The starting design is a 75-residue minibinder modelled against adenosylcobinamide kinase from Bacillales.

Target sequence: MIFITGGVRSGKSAFAEKFARQLGEEKTLYYVATGVSFDEEMEKRIIRHQQDRENQNAHWNTVEMQVQIPFTIEQLSNNDVVLFECVTTWLSNVLYTYKQINENSEYIDNCIESLQKQLLTWRKQGATIIVVSNEVLDELPSQYDEVNLYRKLLGELHQWIVQNSDEAYEVQFQLVQRWK

Starting binder: MTYLEKIKAQLESRVSRFLKRFGIDVSKYSTEEELENFYDDNIYFIMPFPILNDEQEDELKEYFIEIIRKKQAEQ

Modelled complex:
């Protein structure tokens, strides 16, 4: 498992896609999009991957995952590469859904545990997993009520991902720093 | 440079950006317990990469608290 983080417009997505193509040569590529397409960059990446599949050797399969893991990707093999983009947005989706249901205190923990189990299952099945997240320290937040909870959960989830990864990278201003 | 030295070298800059971004008033954290809880709640958000043993974690926590106290004195 490979963890890649960085600021918006840092070049982390280009780095992660290059990594996925190199490791996924002659393999099936899954782009797991956690963005509810609500940023222009995610939408552009989805369109680019579809164009790549049509025009080049890339075998991208775009799969949407707001919160729940889609049934189509629950089981993978050593012929599969997953580019999971991104953890920050995924956790935001979980917290947004939690606020809508407002009654299940275990919902957030159950969602995080389900993601963690799925990542470990894919690794055990021999799939190559590239997990992308955002460094949010360089961006001003617009509005938030549960910022303290979000920061704690995101930090803990990132730490868990790094602990279970073989490699961890931070991308800043197109410069790549390897931490693990 | 040791692994812990590399981490500490970046920590003050990361803490400064974190405090500014979220508008955190460090004067709220006066007791040692409050400062330790502030570390525990935020360190992995600020810097998720370190895989530290207990001794290294204690040293990093002490340095983090030192940074916060420095920020308090500057206000």
């Amino acid at each position: 498992m490979i963890f890649i983080t960085g600021g918006v417009r840092s070049g982390k997505s280009a780095f992660a896609e290059k990594f996925a193509r190199q490791l996924g040569e002659e393999k099936t590529l899954y782009y797991v999009a956690t963005g509810v397409s609500f940023d222009e960059e995610m939408e552009k990446r989805i369109i680019r991957h579809q164009q790549d599949r049509e025009n080049q050797n890339a075998h991208w399969n775009t799969v949407e995952m707001q919160v729940q893991i889609p049934f189509t990707i629950e089981q993978l093999s050593n012929n599969d590469v997953v580019l999971f983009e991104c953890v920050t947005t995924w956790l935001s989706n979980v917290l947004y859904t939690y606020k809508q249901i407002n009654e299940n205190s275990e919902y957030i923990d159950n969602c995080i545990e389900s993601l963690q189990k799925q990542l470990l299952t894919w690794r055990k099945q021999g799939a190559t997993i590239i997990v992308v997240s955002n460094e949010v320290l360089d961006e001003l937040p617009s509005q938030y009520d549960e910022v303290n909870l979000y920061r704690k959960l995101l930090g803990e989830l990132h730490q868990w991902i790094v602990q279970n990864s073989d490699e961890a990278y931070e991308v800043q201003f197109q410069l790549v720093q390897r931490w693990k | 440079m040791t692994y812990l030295e590399k981490i500490k070298a970046q920590l003050e800059s990361r803490v400064s950006r974190f405090l500014k971004r979220f508008g955190i008033d460090v004067s709220k954290y006066s007791t040692e317990e409050e400062l330790e809880n502030f570390y525990d709640d935020n360190i992995y958000f600020i810097m998720p990469f370190p895989i530290l043993n207990d001794e290294q974690e204690d040293e990093l926590k002490e340095y983090f608290i030192e940074i916060i106290r420095k920020k308090q004195a500057e206000q």

The binder meets the target with two helices and a loop. On helix 1, Lys6 and Gln10 lie against the target's Trp179, while Arg14 and Arg17 pair with acidic target residues. The binder's Phe18, Phe22 and Phe45 gather around the target's Arg151, and its loop sets Phe49 against the target's strands.

All structures and outcomes here are computed, so every effect on binding is a prediction, not a measurement. Each round swaps binder residues in the reference, the best design so far, which at first is the starting design.

What happens with R17E and F49L? On helix 1, Arg17 forms a salt bridge with the target's Asp138. In the loop, Phe49 covers the target's Phe3, Thr5, Ala168, Glu170 and Trp179.

Result: The pair is expected to hurt badly and is dropped. The variant cannot be placed reliably on the target. Glutamate may repel Asp138 and leucine may cover too little of the strands, but their effects cannot be separated.

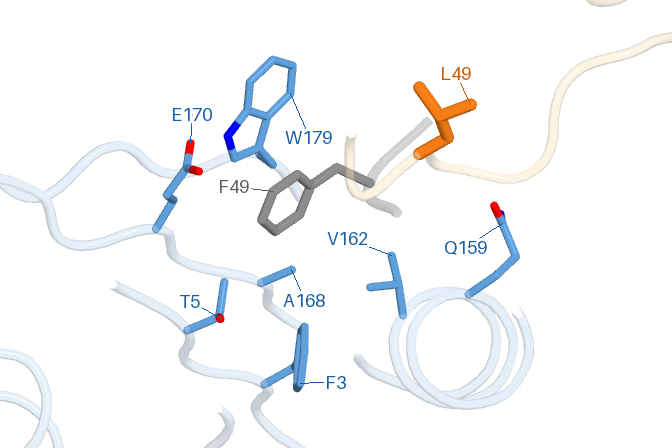
F49L overlaid on the reference pose near the target's Phe3, Thr5 and Trp179, with the old side chain gray, the new one orange and target residues blue. Only one of the repeated predictions is pictured each time, with dashes for its possible hydrogen bonds; the text follows the consensus of the predictions, so the two can differ.

How do F22M and D41E fare together? Phe22, on helix 1, rests against the target's Val147 and Arg151. Asp41, on helix 2, makes a salt bridge with the target's Lys152.

Result: The prediction is that they hurt greatly, so neither stays. No dependable binding position emerges. Methionine lacks a flat ring, and glutamate keeps the charge but reaches farther; either could spoil the fit.

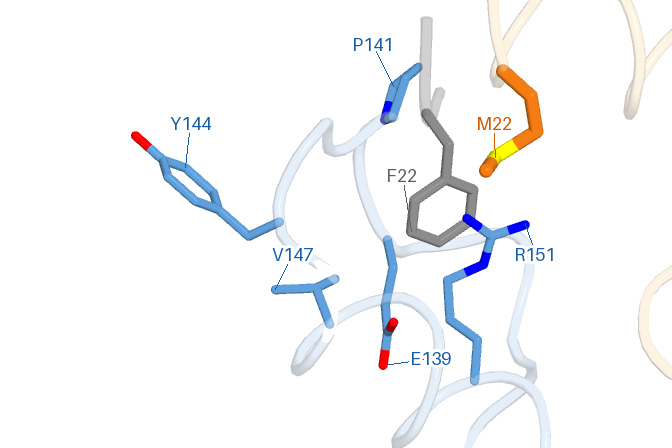
F22M beside the target's Tyr144, Val147 and Arg151.

What about F22M with F45L? Phe22 contacts the target's Val147 and Arg151, and Phe45, on helix 2, contacts its Val136, Leu137 and Arg151.

Result: This round is expected to hurt severely and is set aside, with the binder's placement uncertain. Both replacements are hydrophobic, which suggests that this patch needs the shape of a ring at one or both positions.

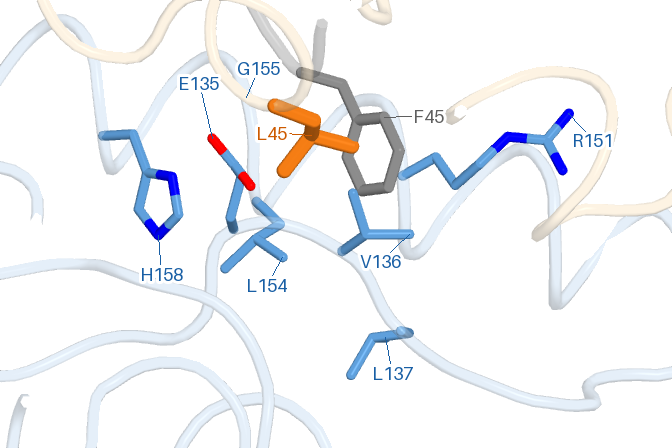
F45L beside the target's Val136, Leu137 and Arg151.

What do K6S and Y44H do? Lys6, on helix 1, lies along the target's Trp179. Tyr44, on helix 2, sits over the target's Gly155 and Gln159.

Result: These swaps should hurt predicted binding a great deal, and the reference stands. The model finds no convincing arrangement. Serine is probably too short to cover the tryptophan as lysine does, though the histidine could also be responsible.

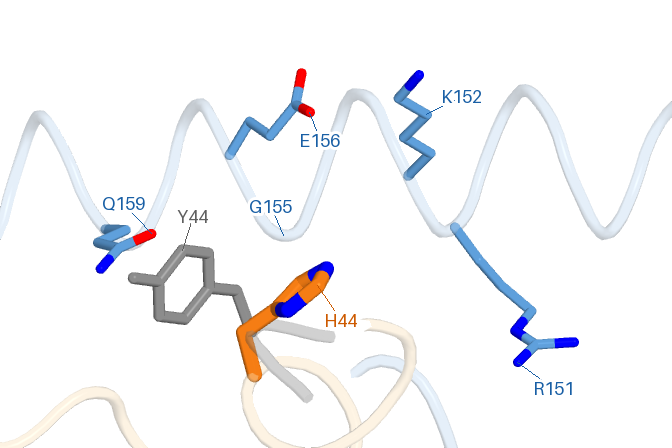
Y44H near the target's Gly155, Glu156 and Gln159.

What follows from I51H alone? The loop residue Ile51 leans on the target's Val162 and Gln163.

Result: The swap is expected to hurt sharply and is not kept. His51 only grazes the target's Gln163 and Lys180, and the contact with Val162 is gone. A rigid ring may be unable to settle against that valine.

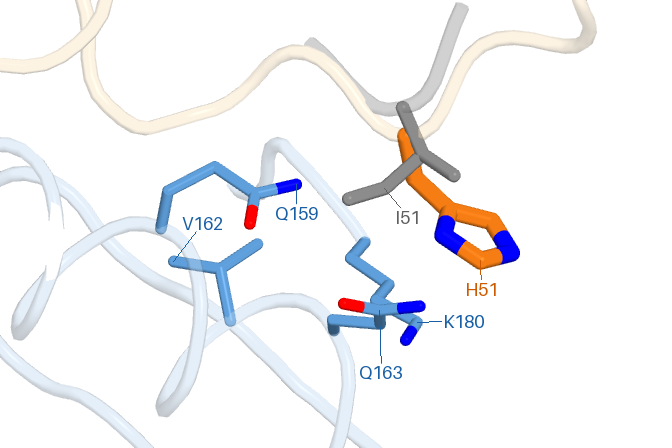
I51H among the target's Val162, Gln163 and Lys180.

How does helix 2 respond to D41S and F45I? Asp41 pairs with the target's Lys152, and Phe45 touches its Val136, Leu137 and Arg151.

Result: Together they are predicted to hurt heavily, and both are discarded. The binder has no trustworthy position. Losing the charge, losing the ring, or both could account for this.

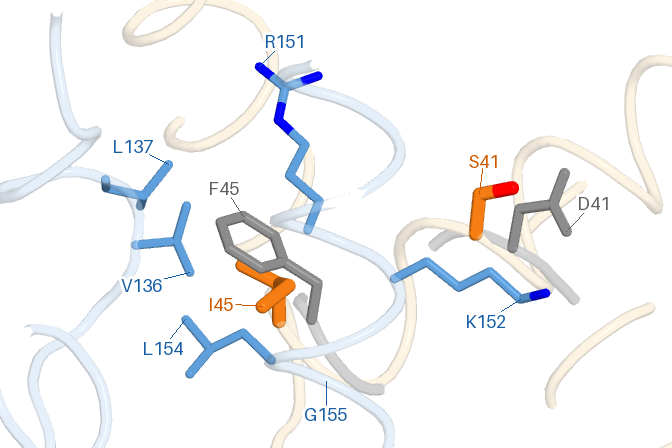
F45I and D41S near the target's Leu137, Arg151 and Lys152.

What comes of P50D and I51L in the loop? The backbone of Pro50 hydrogen-bonds to the target's Gln159, and Ile51 meets its Val162 and Gln163.

Result: Expected to hurt by a wide margin, this pair also goes. With the complex poorly defined, the cause is unclear. Aspartate adds a charge and leucine shifts a branch point, and either might disturb the loop.

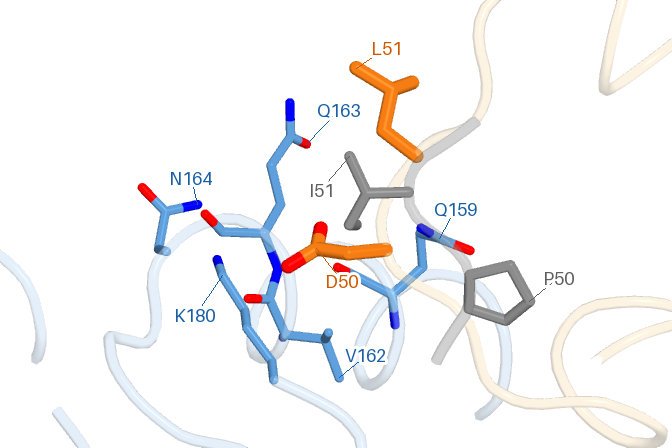
I51L and P50D overlaid on the reference pose near the target's Gln159, Val162 and Gln163.

What does F22S do by itself? It replaces the helix 1 ring that lies against the target's Val147 and Arg151.

Result: This single swap is expected to hurt greatly, so Phe22 stays. The model can no longer seat the binder with confidence. A small polar side chain probably leaves the valine and the arginine's hydrocarbon stem uncovered.

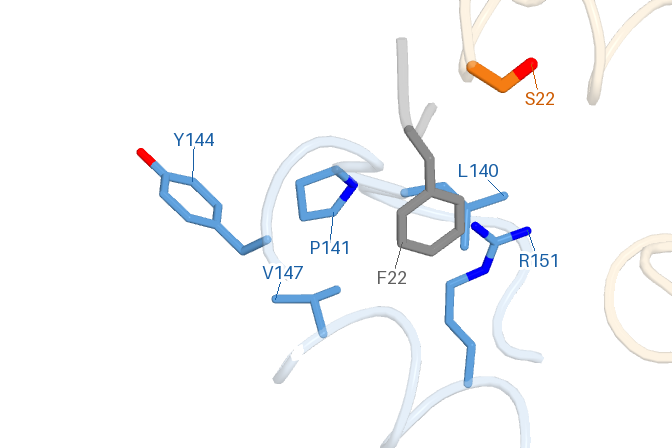
F22S beside the target's Tyr144, Val147 and Arg151.

How do Y3H and I51Q compare with the reference? The binder's Tyr3, on helix 1, just brushes the target's Trp179, while Ile51 contacts its Val162 and Gln163.

Result: Predicted binding is about the same, and the swaps are not adopted. His3 rests on Trp179, and Gln51 meets the target's Val162 and Lys180. Elsewhere the binder's Phe22 gains the target's Leu137 as Phe18 loses it, and the Arg17 salt bridge disappears. Flexible glutamine may preserve the valine contact that histidine loses, although Y3H could be masking a cost.

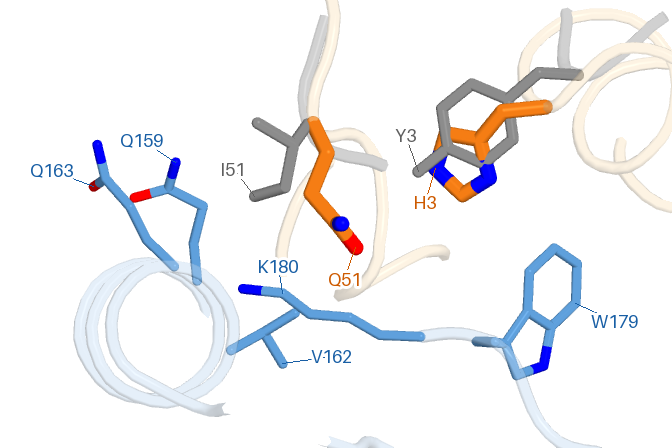
I51Q and Y3H with the target's Val162, Trp179 and Lys180.

What is the effect of R21G? Arg21, on helix 1, lies against the target's Leu137, Glu139 and Leu140 and hydrogen-bonds to the backbone of Glu139.

Result: The swap is expected to help, and this variant becomes the reference. Gly21 makes no lasting contact with the target, so the contacts do not explain the gain. Possibly the long arginine crowds this stretch of the target.

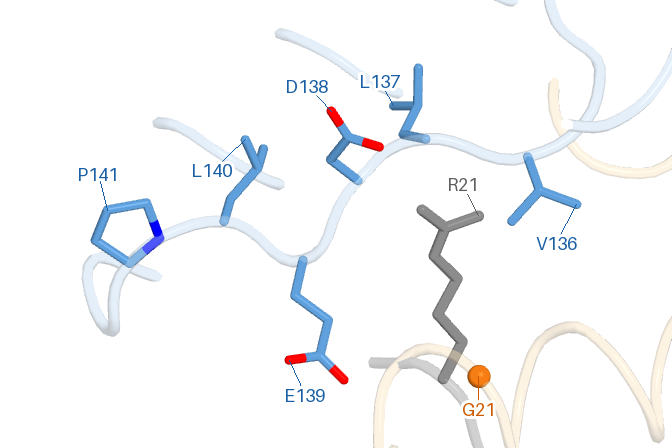
R21G next to the target's Leu137, Glu139 and Leu140.

What happens with Y44G and F45Y on helix 2? In the current reference, Tyr44 covers the target's Gly155, Glu156 and Gln159, and Phe45 contacts its Leu137, Arg151 and Leu154.

Result: The pair is predicted to help, and both swaps carry forward. Tyr45 keeps those contacts and adds the target's Val136, while Gly44 only skims Gly155 and Gln159. The binder's Pro48 now reaches Gln159, but the Pro50 hydrogen bond to it is lost, as is Arg17's salt bridge, by this point with the target's Glu135. Less bulk at 44 may let the ring at 45 settle better, though neither swap can be credited alone.

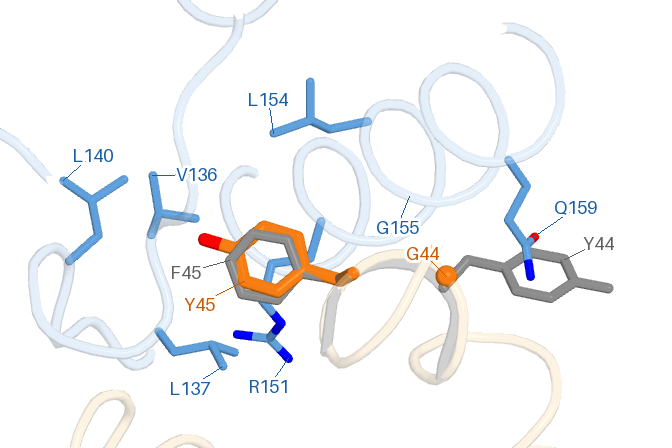
F45Y and Y44G near the target's Val136, Leu137, Arg151 and Gly155.

What about Y3H with P50L? In this reference, neither Tyr3 on helix 1 nor Pro50 in the loop touches the target consistently.

Result: These are expected to help, and both enter the reference. His3 lightly touches the target's Trp179, and Leu50 its Gln159. The binder's Gln10 gains a hydrogen bond to the target's Gln177, and Phe49 adds its Val162 and Ala168. Meanwhile Pro48 loses the target's Gln159, and Ile51 its Gln163. The benefit may be indirect, through a better-seated loop, and each swap's share is unknown.

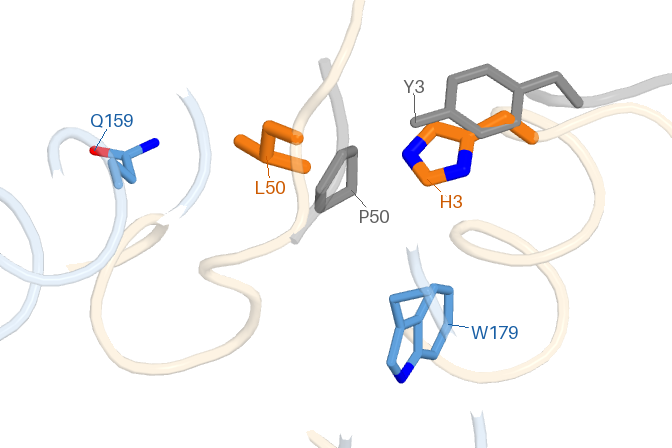
Y3H and P50L with the target's Trp179 and Gln159.

How does Y45W fare? Tyr45, on helix 2, now lies against the target's Leu137, Arg151 and Leu154.

Result: Little change in binding is expected, so tyrosine remains. Trp45 keeps Leu137 and Arg151 and trades Leu154 for the target's Val136. The patch seems to accept a larger ring without rewarding it.

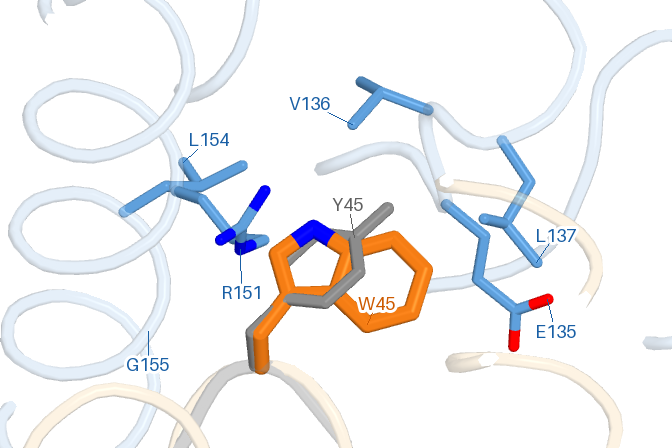
Y45W among the target's Val136, Leu137, Arg151 and Leu154.

What does K6R do? Lys6, on helix 1, lies along the target's Trp179 and hydrogen-bonds to the backbone of its Arg178.

Result: The swap is predicted to make little difference and is left out. Arg6 keeps both interactions and adds a hydrogen bond to the target's Gln177, while the binder's His3 settles onto Trp179. Either long, positive side chain appears to serve.

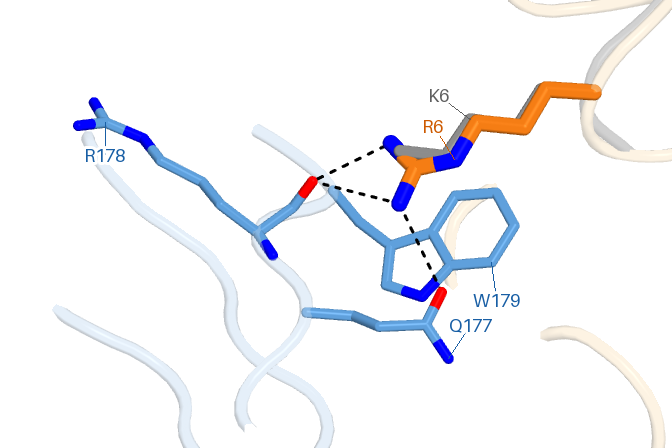
K6R beside the target's Gln177, Arg178 and Trp179.

What comes of F49P? In the loop, Phe49 spans the target's Phe3, Thr5, Val162, Ala168, Glu170 and Trp179.

Result: Proline is expected to hurt severely, and Phe49 is retained. The variant has no reliable placement. Proline probably cannot fill the space the aromatic ring occupies, and it may also distort the loop.

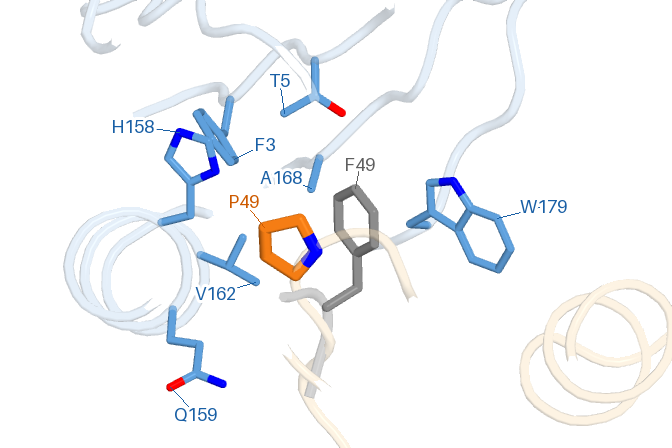
F49P near the target's Phe3, Thr5, Val162 and Trp179.

The best design overall carries Y3H, R21G, Y44G, F45Y and P50L. It is predicted to bind far better than the start, with a confidently modelled interface.

Final binder: MTHLEKIKAQLESRVSRFLKGFGIDVSKYSTEEELENFYDDNIGYIMPFLILNDEQEDELKEYFIEIIRKKQAEQ

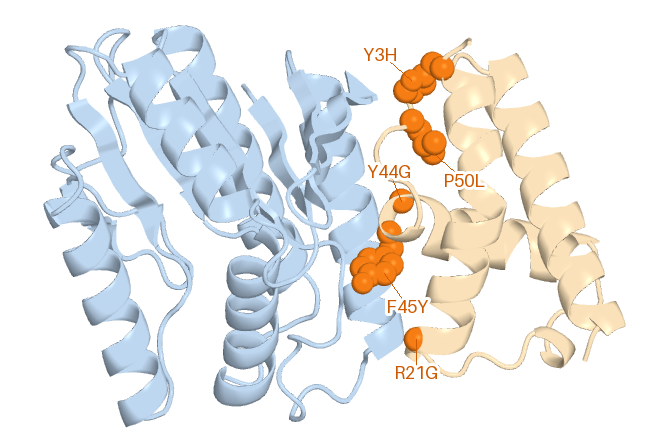
The final complex, with the target pale blue, the binder pale orange and side chains that differ from the start as orange spheres.

The predictions favor a binder with aromatic rings on two patches. Phe49 covers the target's strands and Val162, flanked by the binder's Met47 on Trp179, Pro48 on His158 and Ile51 on Val162. Phe18, Phe22 and Tyr45 surround the target's Arg151, with tryptophan also tolerated at 45. Around these, the favored design has a long, positive side chain at 6 along the target's Trp179, Gln10 bonded to its Gln177, and salt bridges from Arg14 to its Glu170 and Asp41 to its Lys152. Glycine is favored at 21, and also at 44 when paired with Tyr45.

The clearest things to avoid are serine at 22, proline at 49 and histidine at 51. Non-aromatic hydrophobic residues at 22, 45 and 49, serine at 6, and changes to Asp41 are also disfavored, though these appear only alongside other swaps.